# Interface chemistry of a minibinder against a pterin diphosphokinase

An isoleucine at the very end of the target chain was the most distinctive residue of the site, closing a strand that lay alongside a strand of the 82-residue starting minibinder. The target was 2-amino-4-hydroxy-6-hydroxymethyldihydropteridine diphosphokinase from Eubacteriales. All structures and binding effects described here were computed, and none was measured.

Target sequence: MKAEEAYIALGSNIGNRFENIQNAIKAISMIENTTVIKLSKIYETDPVGYVEQDKFLNMVVKIKTGLDPWALLERLQNIEIMLKRERTIRWGPRTIDLDILTYDDLVLNHPKLTIPHPEMLKRAFVLIPLRDIDPNIKFNGIGIDDYIKNCSDRHTVVLYKAFI

Starting binder: QNKKNPFLFVDKEQWEPLKEIMKEYGITEEELREELLEVIEEEPENIKKRVARNDEDDEFKELIKEILKKVVEKLKKKKASQ

Modelled complex:
Amino acid sequence: MKAEEAYIALGSNIGNRFENIQNAIKAISMIENTTVIKLSKIYETDPVGYVEQDKFLNMVVKIKTGLDPWALLERLQNIEIMLKRERTIRWGPRTIDLDILTYDDLVLNHPKLTIPHPEMLKRAFVLIPLRDIDPNIKFNGIGIDDYIKNCSDRHTVVLYKAFI
Amino acid sequence: QNKKNPFLFVDKEQWEPLKEIMKEYGITEEELREELLEVIEEEPENIKKRVARNDEDDEFKELIKEILKKVVEKLKKKKASQ
Repeated sequence: MKAEEAYIALGSNIGNRFENIQNAIKAISMIENTTVIKLSKIYETDPVGYVEQDKFLNMVVKIKTGLDPWALLERLQNIEIMLKRERTIRWGPRTIDLDILTYDDLVLNHPKLTIPHPEMLKRAFVLIPLRDIDPNIKFNGIGIDDYIKNCSDRHTVVLYKAFI
Repeated sequence: QNKKNPFLFVDKEQWEPLKEIMKEYGITEEELREELLEVIEEEPENIKKRVARNDEDDEFKELIKEILKKVVEKLKKKKASQ
């Protein structure tokens, strides 16, 4: 049986943000039956709704996985917990945020898991990195560039590091 | 690939000039990556270890600049020879 393809969003705004991103990529690659097959560039962005918070680093990765969406969610949540514990942060913002954006062409509407991610089409900090790795992707018949143009946060998304 | 992650991230200041050169010589990102991996493999083990860490300090930034310079020169030669 062929593995399914998913896009995962990564975000970090505390501590060594680039190191957190690198650790998260490695942890995702170690999930069973799972391979990271594409990486976006990394962008620095303003936090949504709170201009006084530290800036995020954001990126998107494409994976192939043999896990169903619920098992994948569980593994990503475990990574978020593991990386928080390693940094020994008692109080404060999360070390890393990991979100399932899409899982093949699945549509899932559940209080604990909504796929495609319900906010992704409104967030340039998701769509701009996603465009790096899938520039022709469409949602509801509309191309990703048109969604990006309508994002209110599009001007806050600045290249931080390129992937080579 | 196994558990090694050969991905290299470079600063915007290194990327933007590189992107312009790639456009000028018709170099694709895939060609760049393939040549980069070959150049890194030819480096001494201590250099390979530094690249694998993907540090952010100035010494690493200069190392990556020199490696990218080698990569670009090799690709320019390949394009010039046919």

In the starting model, binder Leu8 and Val10 formed backbone hydrogen bonds with target Ile164 and Ala162, respectively. Binder Phe7 and Phe9 covered a neighbouring hydrophobic surface, while side chains from the binder's helices surrounded target Ile164. All edits below refer to the binder.

## 1. Mutant E29K/N54Q

With E29K/N54Q, the binder was predicted to hold the target less firmly than the starting design did. Binder Glu29, in the second helix, had made no stable contact, and the loop residue Asn54 had only grazed target Phe18 and Gln22. The mutant could not be placed reliably, and these sparse contacts did not explain the loss.

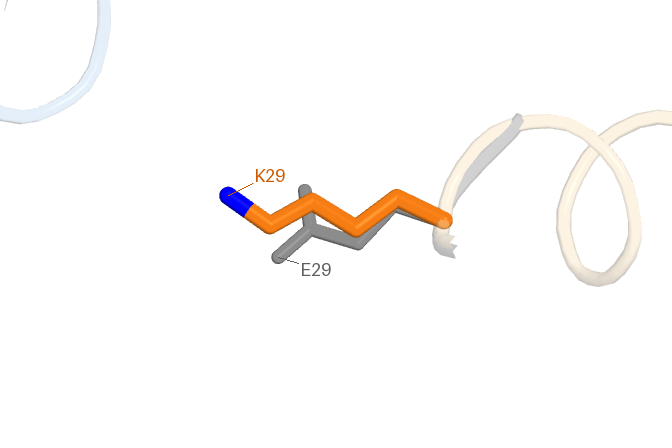
E29K overlaid on the earlier pose, with the old side chain gray and the new one orange; target residues, blue in other close-ups, were too distant to be drawn. Dashes in these pictures mark polar contacts in a single prediction; the text follows the consensus of the predictions, so the two can differ.

## 2. Mutant F7Y/D11S/L18D

F7Y/D11S/L18D was predicted to be detrimental to binding relative to the running best. Binder Phe7 had rested on target Leu39 and Phe163, Asp11 had formed a salt bridge with target Lys161, and Leu18 had brushed target Ile164. No dependable complex emerged. Losing the salt bridge or putting a charge at a hydrophobic position in the first helix may have been responsible.

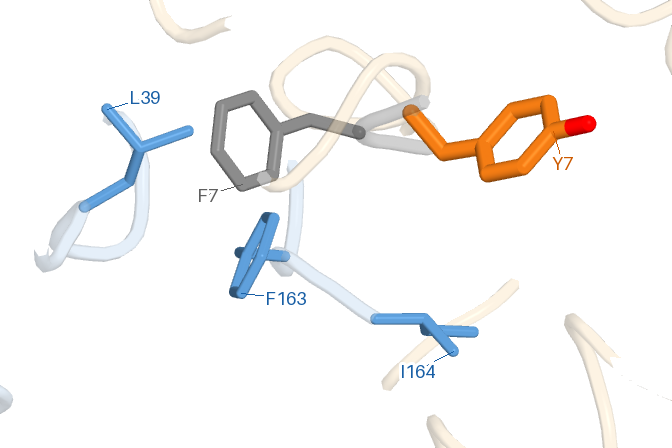
F7Y overlaid on the earlier pose, beside target Leu39, Phe163 and Ile164.

## 3. Mutant L36Y/R53A/E56D

For L36Y/R53A/E56D, the computed classification was affinity-reducing. Binder Leu36 had packed against target Ile164, Arg53 had skimmed target Gln22, and Glu56 had touched target Phe18 while pairing with Lys161. The new binding geometry was uncertain, but tyrosine may have crowded the terminal isoleucine, and the shorter aspartate may have reached the lysine poorly.

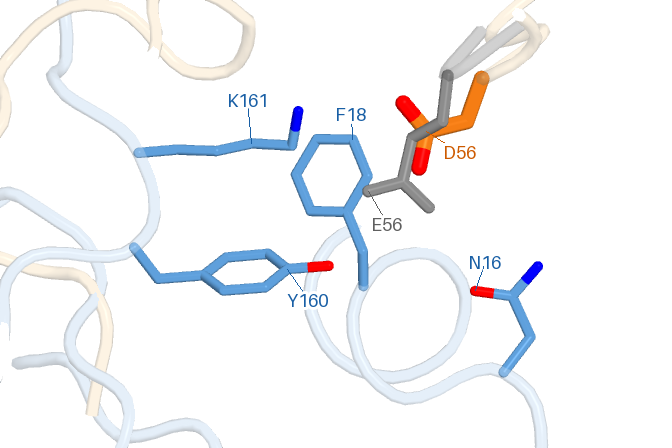
E56D overlaid on the earlier pose, near target Phe18, Tyr160 and Lys161.

## 4. Mutant F9M/L18F

Mutant F9M/L18F was modelled as affinity-lowering. From the binder strand, Phe9 had reached target Phe18, Ile25, Ile42, Lys161 and Phe163. A flexible methionine plausibly filled this patch less well than a flat ring, although the mutant's contacts were unresolved and enlarging binder Leu18 could also have contributed.

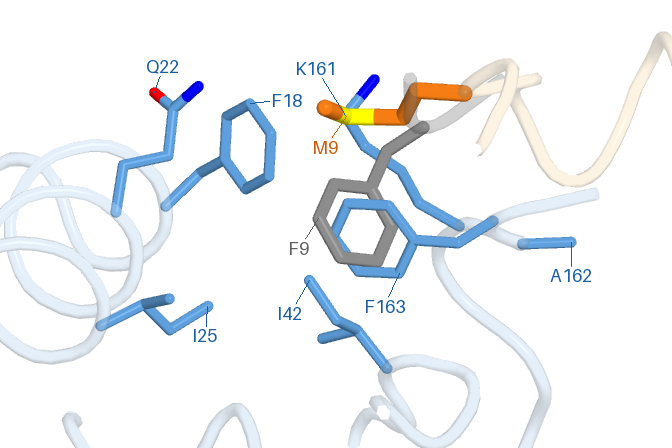
F9M among target Phe18, Ile25, Ile42, Lys161 and Phe163.

## 5. Mutant F7L/D11G/L68F

With F7L/D11G/L68F, the binder was expected to grip the target less firmly, so the starting design remained the running best. The edits removed the ring facing target Leu39 and Phe163, replaced a salt-bridging strand residue with flexible glycine, and enlarged a fourth-helix residue touching target Ile164. Any of these could have mattered, and no reliable pose was obtained.

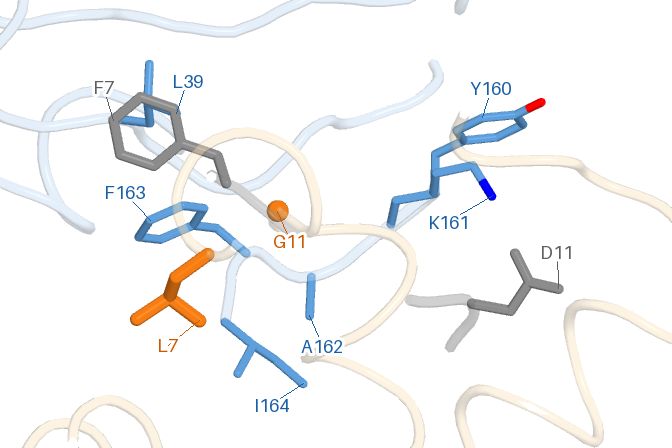
F7L/D11G overlaid on the earlier pose, with target Leu39, Lys161 and Phe163.

## 6. Mutant F7Y/E29K

F7Y/E29K was predicted to benefit binding and became the running best. Binder Tyr7 kept the aromatic packing against target Leu39 and Phe163. Unlike the glutamate it replaced, Lys29 lay against target Phe163 and hydrogen-bonded to its backbone, as suits a long aliphatic chain tipped with a donor.

Elsewhere, binder Asn54 engaged target Phe18 and Gln22, binder Val10 shifted its packing from target Ile164 to Ala162, and binder Trp15 left target Lys41 and Ile164. Both edits had appeared in less favourable mutants, so their value probably depended on the accompanying changes.

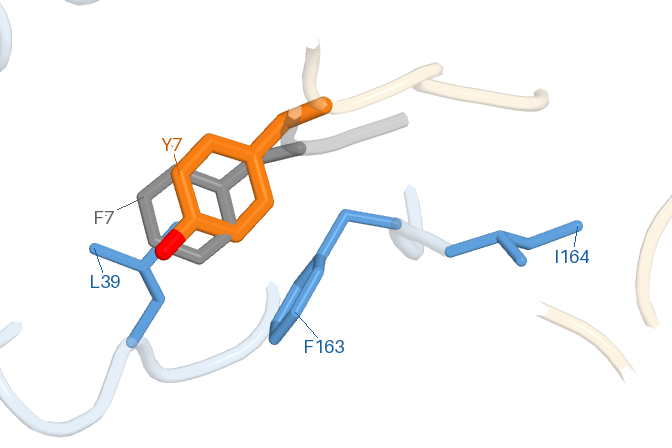
F7Y beside target Leu39, Phe163 and Ile164.

## 7. Mutant Y7E/K29E

The prediction classed Y7E/K29E as strongly affinity-reducing. A carboxylate replaced the binder ring that had covered target Leu39 and Phe163, and position 29 lost the side chain that had bonded to the target backbone. No trustworthy pose was found, but both changes probably undermined the contacts around target Phe163.

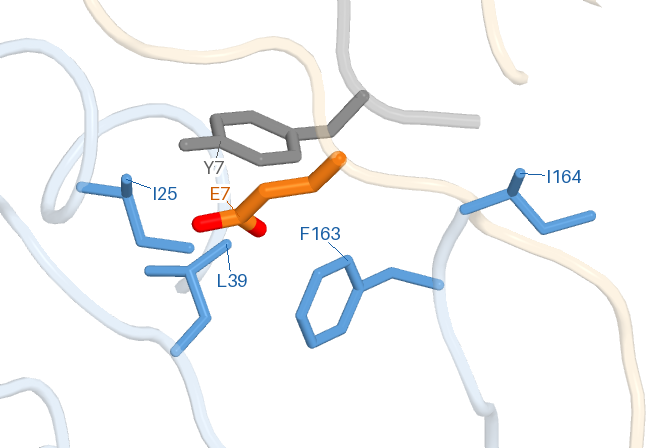
Y7E overlaid on the earlier pose, near target Ile25, Leu39 and Phe163.

## 8. Mutant Y7E/D11N

Mutant Y7E/D11N was computed to lower affinity sharply, even with Lys29 retained. Its placement was again uncertain. Because binder Asp11 only grazed target Tyr160 and Lys161 in the running best, the likelier cause was Glu7, which was common to both large losses and poorly suited to a hydrophobic surface.

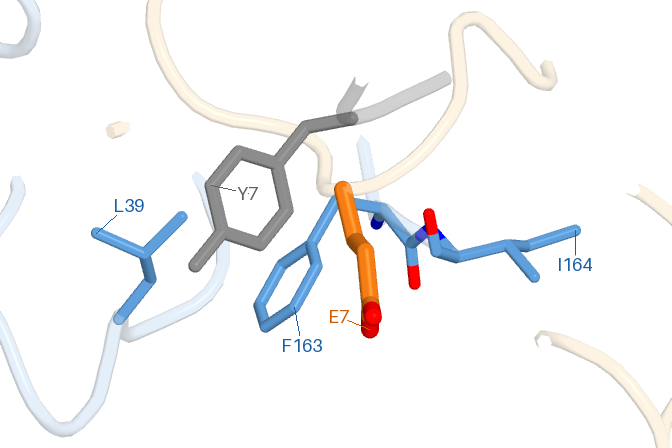
Y7E overlaid on the earlier pose, with target Leu39, Phe163 and Ile164.

## 9. Mutant N5G/L8I/N54Q

With N5G/L8I/N54Q, the modelled binder held the target more firmly, and all three edits were carried forward. Binder loop position 5 made no lasting contact before or after, and Ile8 preserved the backbone hydrogen bond to target Ile164. Gln54 only brushed target Phe18 and Gln22, giving up the asparagine's packing and hydrogen bond. The contacts therefore did not explain the gain, although β-branched isoleucine may have stabilised the strand.

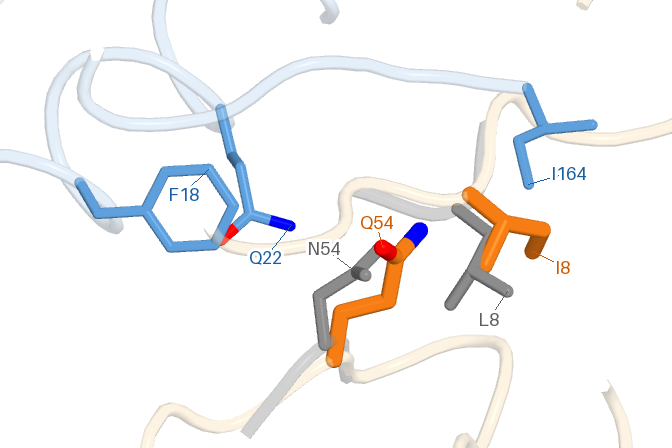
L8I/N54Q with target Phe18, Gln22 and Ile164.

## 10. Mutant W15K/K29P/K61D

Relative to the running best, W15K/K29P/K61D was expected to be highly detrimental to binding. Binder Trp15 had packed against target Ala162 and Lys29 had held target Phe163, whereas Lys61 had no steady partner. The complex could not be modelled with confidence. Loss of the large indole and disruption of the second helix by proline were both plausible causes.

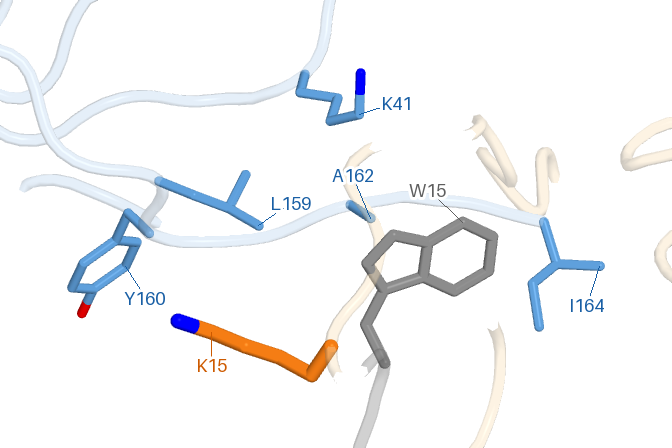
W15K overlaid on the earlier pose, near target Lys41, Leu159, Ala162 and Ile164.

## 11. Mutant K12A/D57S

The computed classification of K12A/D57S was affinity-enhancing, and it became the running best. Binder Lys12, in the first helix, had scarcely reached target Leu159 and Tyr160. Ala12 packed against the former and made a backbone hydrogen bond with the latter, suggesting that a small side chain let the backbone pairing extend. Loop position 57 stayed out of contact, although its contribution was not tested separately.

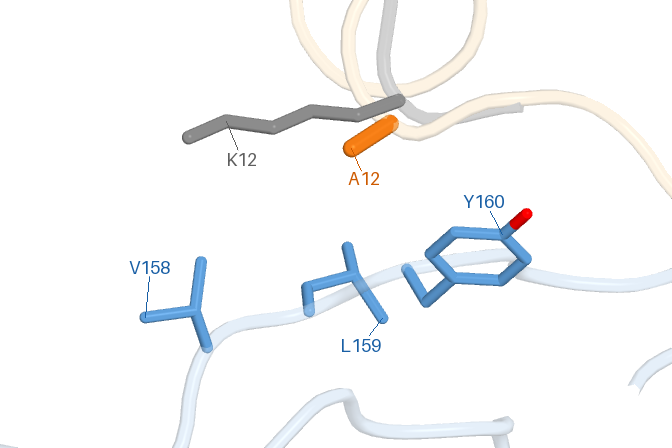
K12A beside target Val158, Leu159 and Tyr160.

## 12. Mutant N2Y/V10Q

Mutant N2Y/V10Q was predicted to be strongly affinity-lowering. Binder Asn2 had made no stable contact, whereas Val10 had both packed against target Ala162 and bonded to its backbone. A longer, polar glutamine may have disturbed this strand pairing, but the mutant had no well-defined pose and neither edit was isolated.

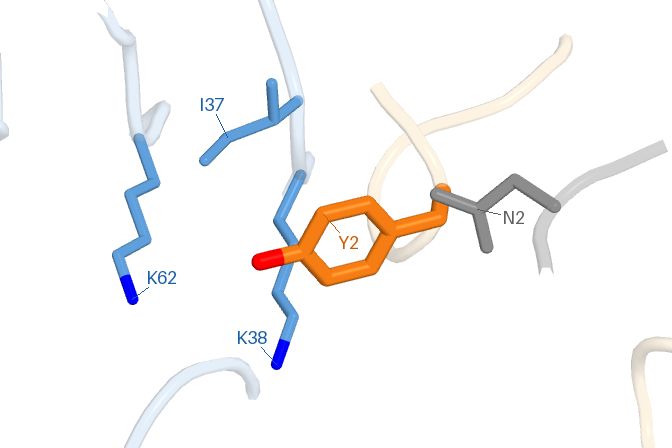
N2Y overlaid on the earlier pose, near target Ile37, Lys38 and Lys62.

## 13. Mutant K4N/R53K/D58E

With K4N/R53K/D58E, the binder was predicted to hold the target more firmly, and the edits were retained. Binder Arg53 had lightly touched target Gln22, but none of the new residues, in the loops or the fourth helix, made a persistent contact. The interface offered no explanation for the improvement.

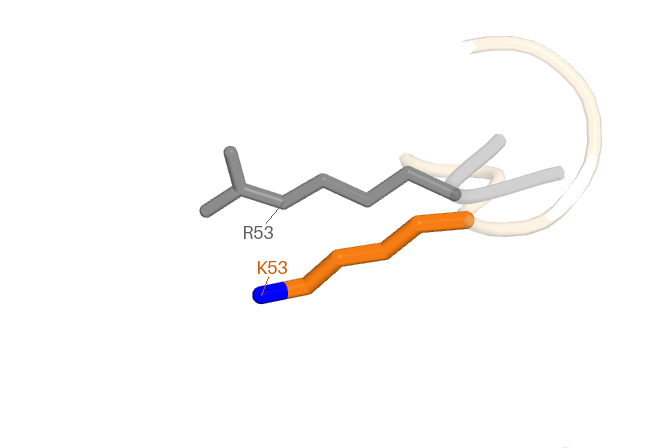
R53K, with no target residue close enough to be drawn.

## 14. Mutant F9I/Q54Y

F9I/Q54Y was modelled as highly detrimental to binding. Binder Ile9 still touched target Phe18, Lys161 and Phe163 but no longer reached Ile42. Tyr54 packed against target Gln22, replacing a backbone hydrogen bond that Gln54 made in the running best. Binder Lys29 also lost its packing on target Phe163, and binder Glu56 disengaged from target Tyr160. As with methionine, position 9 may have missed its ring, although neither substitution was tested alone.

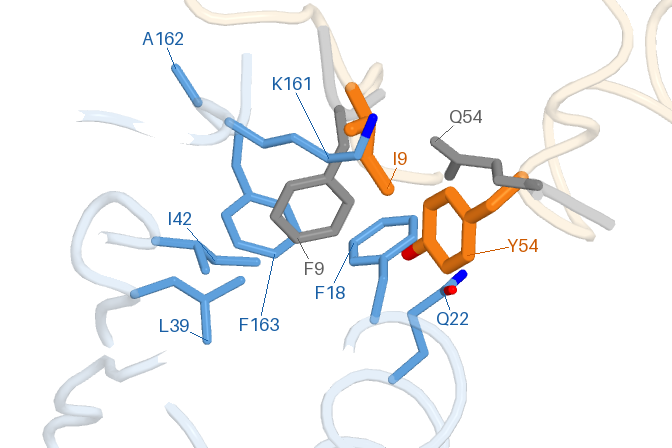
F9I/Q54Y with target Phe18, Gln22, Ile42, Lys161 and Phe163.

## 15. Mutant E20K/K48R

The prediction classed E20K/K48R as affinity-reducing. Neither helical position contacted the target steadily before or after, so the effect was presumably indirect. Binder Gln54 exchanged its hydrogen bond to target Gln22 for packing, binder Glu56 lost target Tyr160, and binder Lys61 approached the like charge of target Lys161.

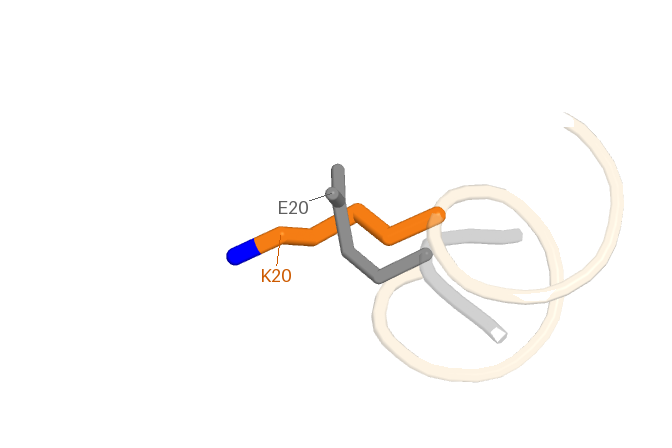
E20K, with no target residue near enough to appear.

## 16. Mutant V10I/R33L

Mutant V10I/R33L was computed to lower affinity greatly. Binder Ile10 kept its backbone bond to target Ala162 but packed against Ile164 instead. Leu33 still touched target Ile164 but could not reproduce the arginine's hydrogen bond to its backbone. Binder Trp15 and Leu36 lost that isoleucine and Lys29 lost its packing on target Phe163, although Tyr7 gained target Ile25. The missing hydrogen bond, the extra bulk at position 10, or both may have loosened the fit around the target's terminus.

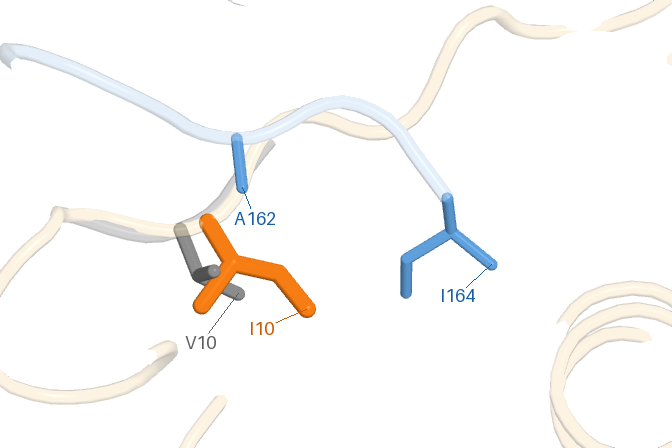
V10I beside target Ala162 and Ile164.

## The overall best design and the target's preferences

Mutant 13 was the overall best. It carried K4N/N5G/F7Y/L8I/K12A/E29K/R53K/N54Q/D57S/D58E, had a confidently modelled interface, and was predicted to bind far better than the starting design.

Final binder: QNKNGPYIFVDAEQWEPLKEIMKEYGITKEELREELLEVIEEEPENIKKRVAKQDESEEFKELIKEILKKVVEKLKKKKASQ

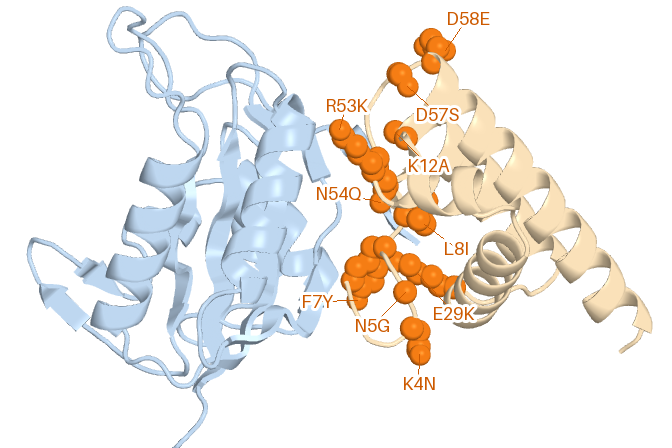
The final complex, with the target pale blue, the binder pale orange and side chains that differ from the start as orange spheres.

The predictions favoured a binder that paired its backbone with the target's terminal strand, through Ile8, a compact Val10 and a small Ala12. Aromatic residues at binder positions 7 and 9 suited the hydrophobic surface around target Phe163. Binder Trp15, Leu32 and Leu36 enclosed target Ile164, while the long donors Lys29 and Arg33 bonded to the target backbone. The acidic binder residues Asp11 and Glu56 complemented target Lys161.

Because every mutant combined edits, preferences at single positions remained inferences. Within that limit, the predictions argued against a negative charge at binder position 7, loss of the ring at 9 or 15, a larger residue at 10, proline at 29, and loss of the hydrogen-bond donor at 33.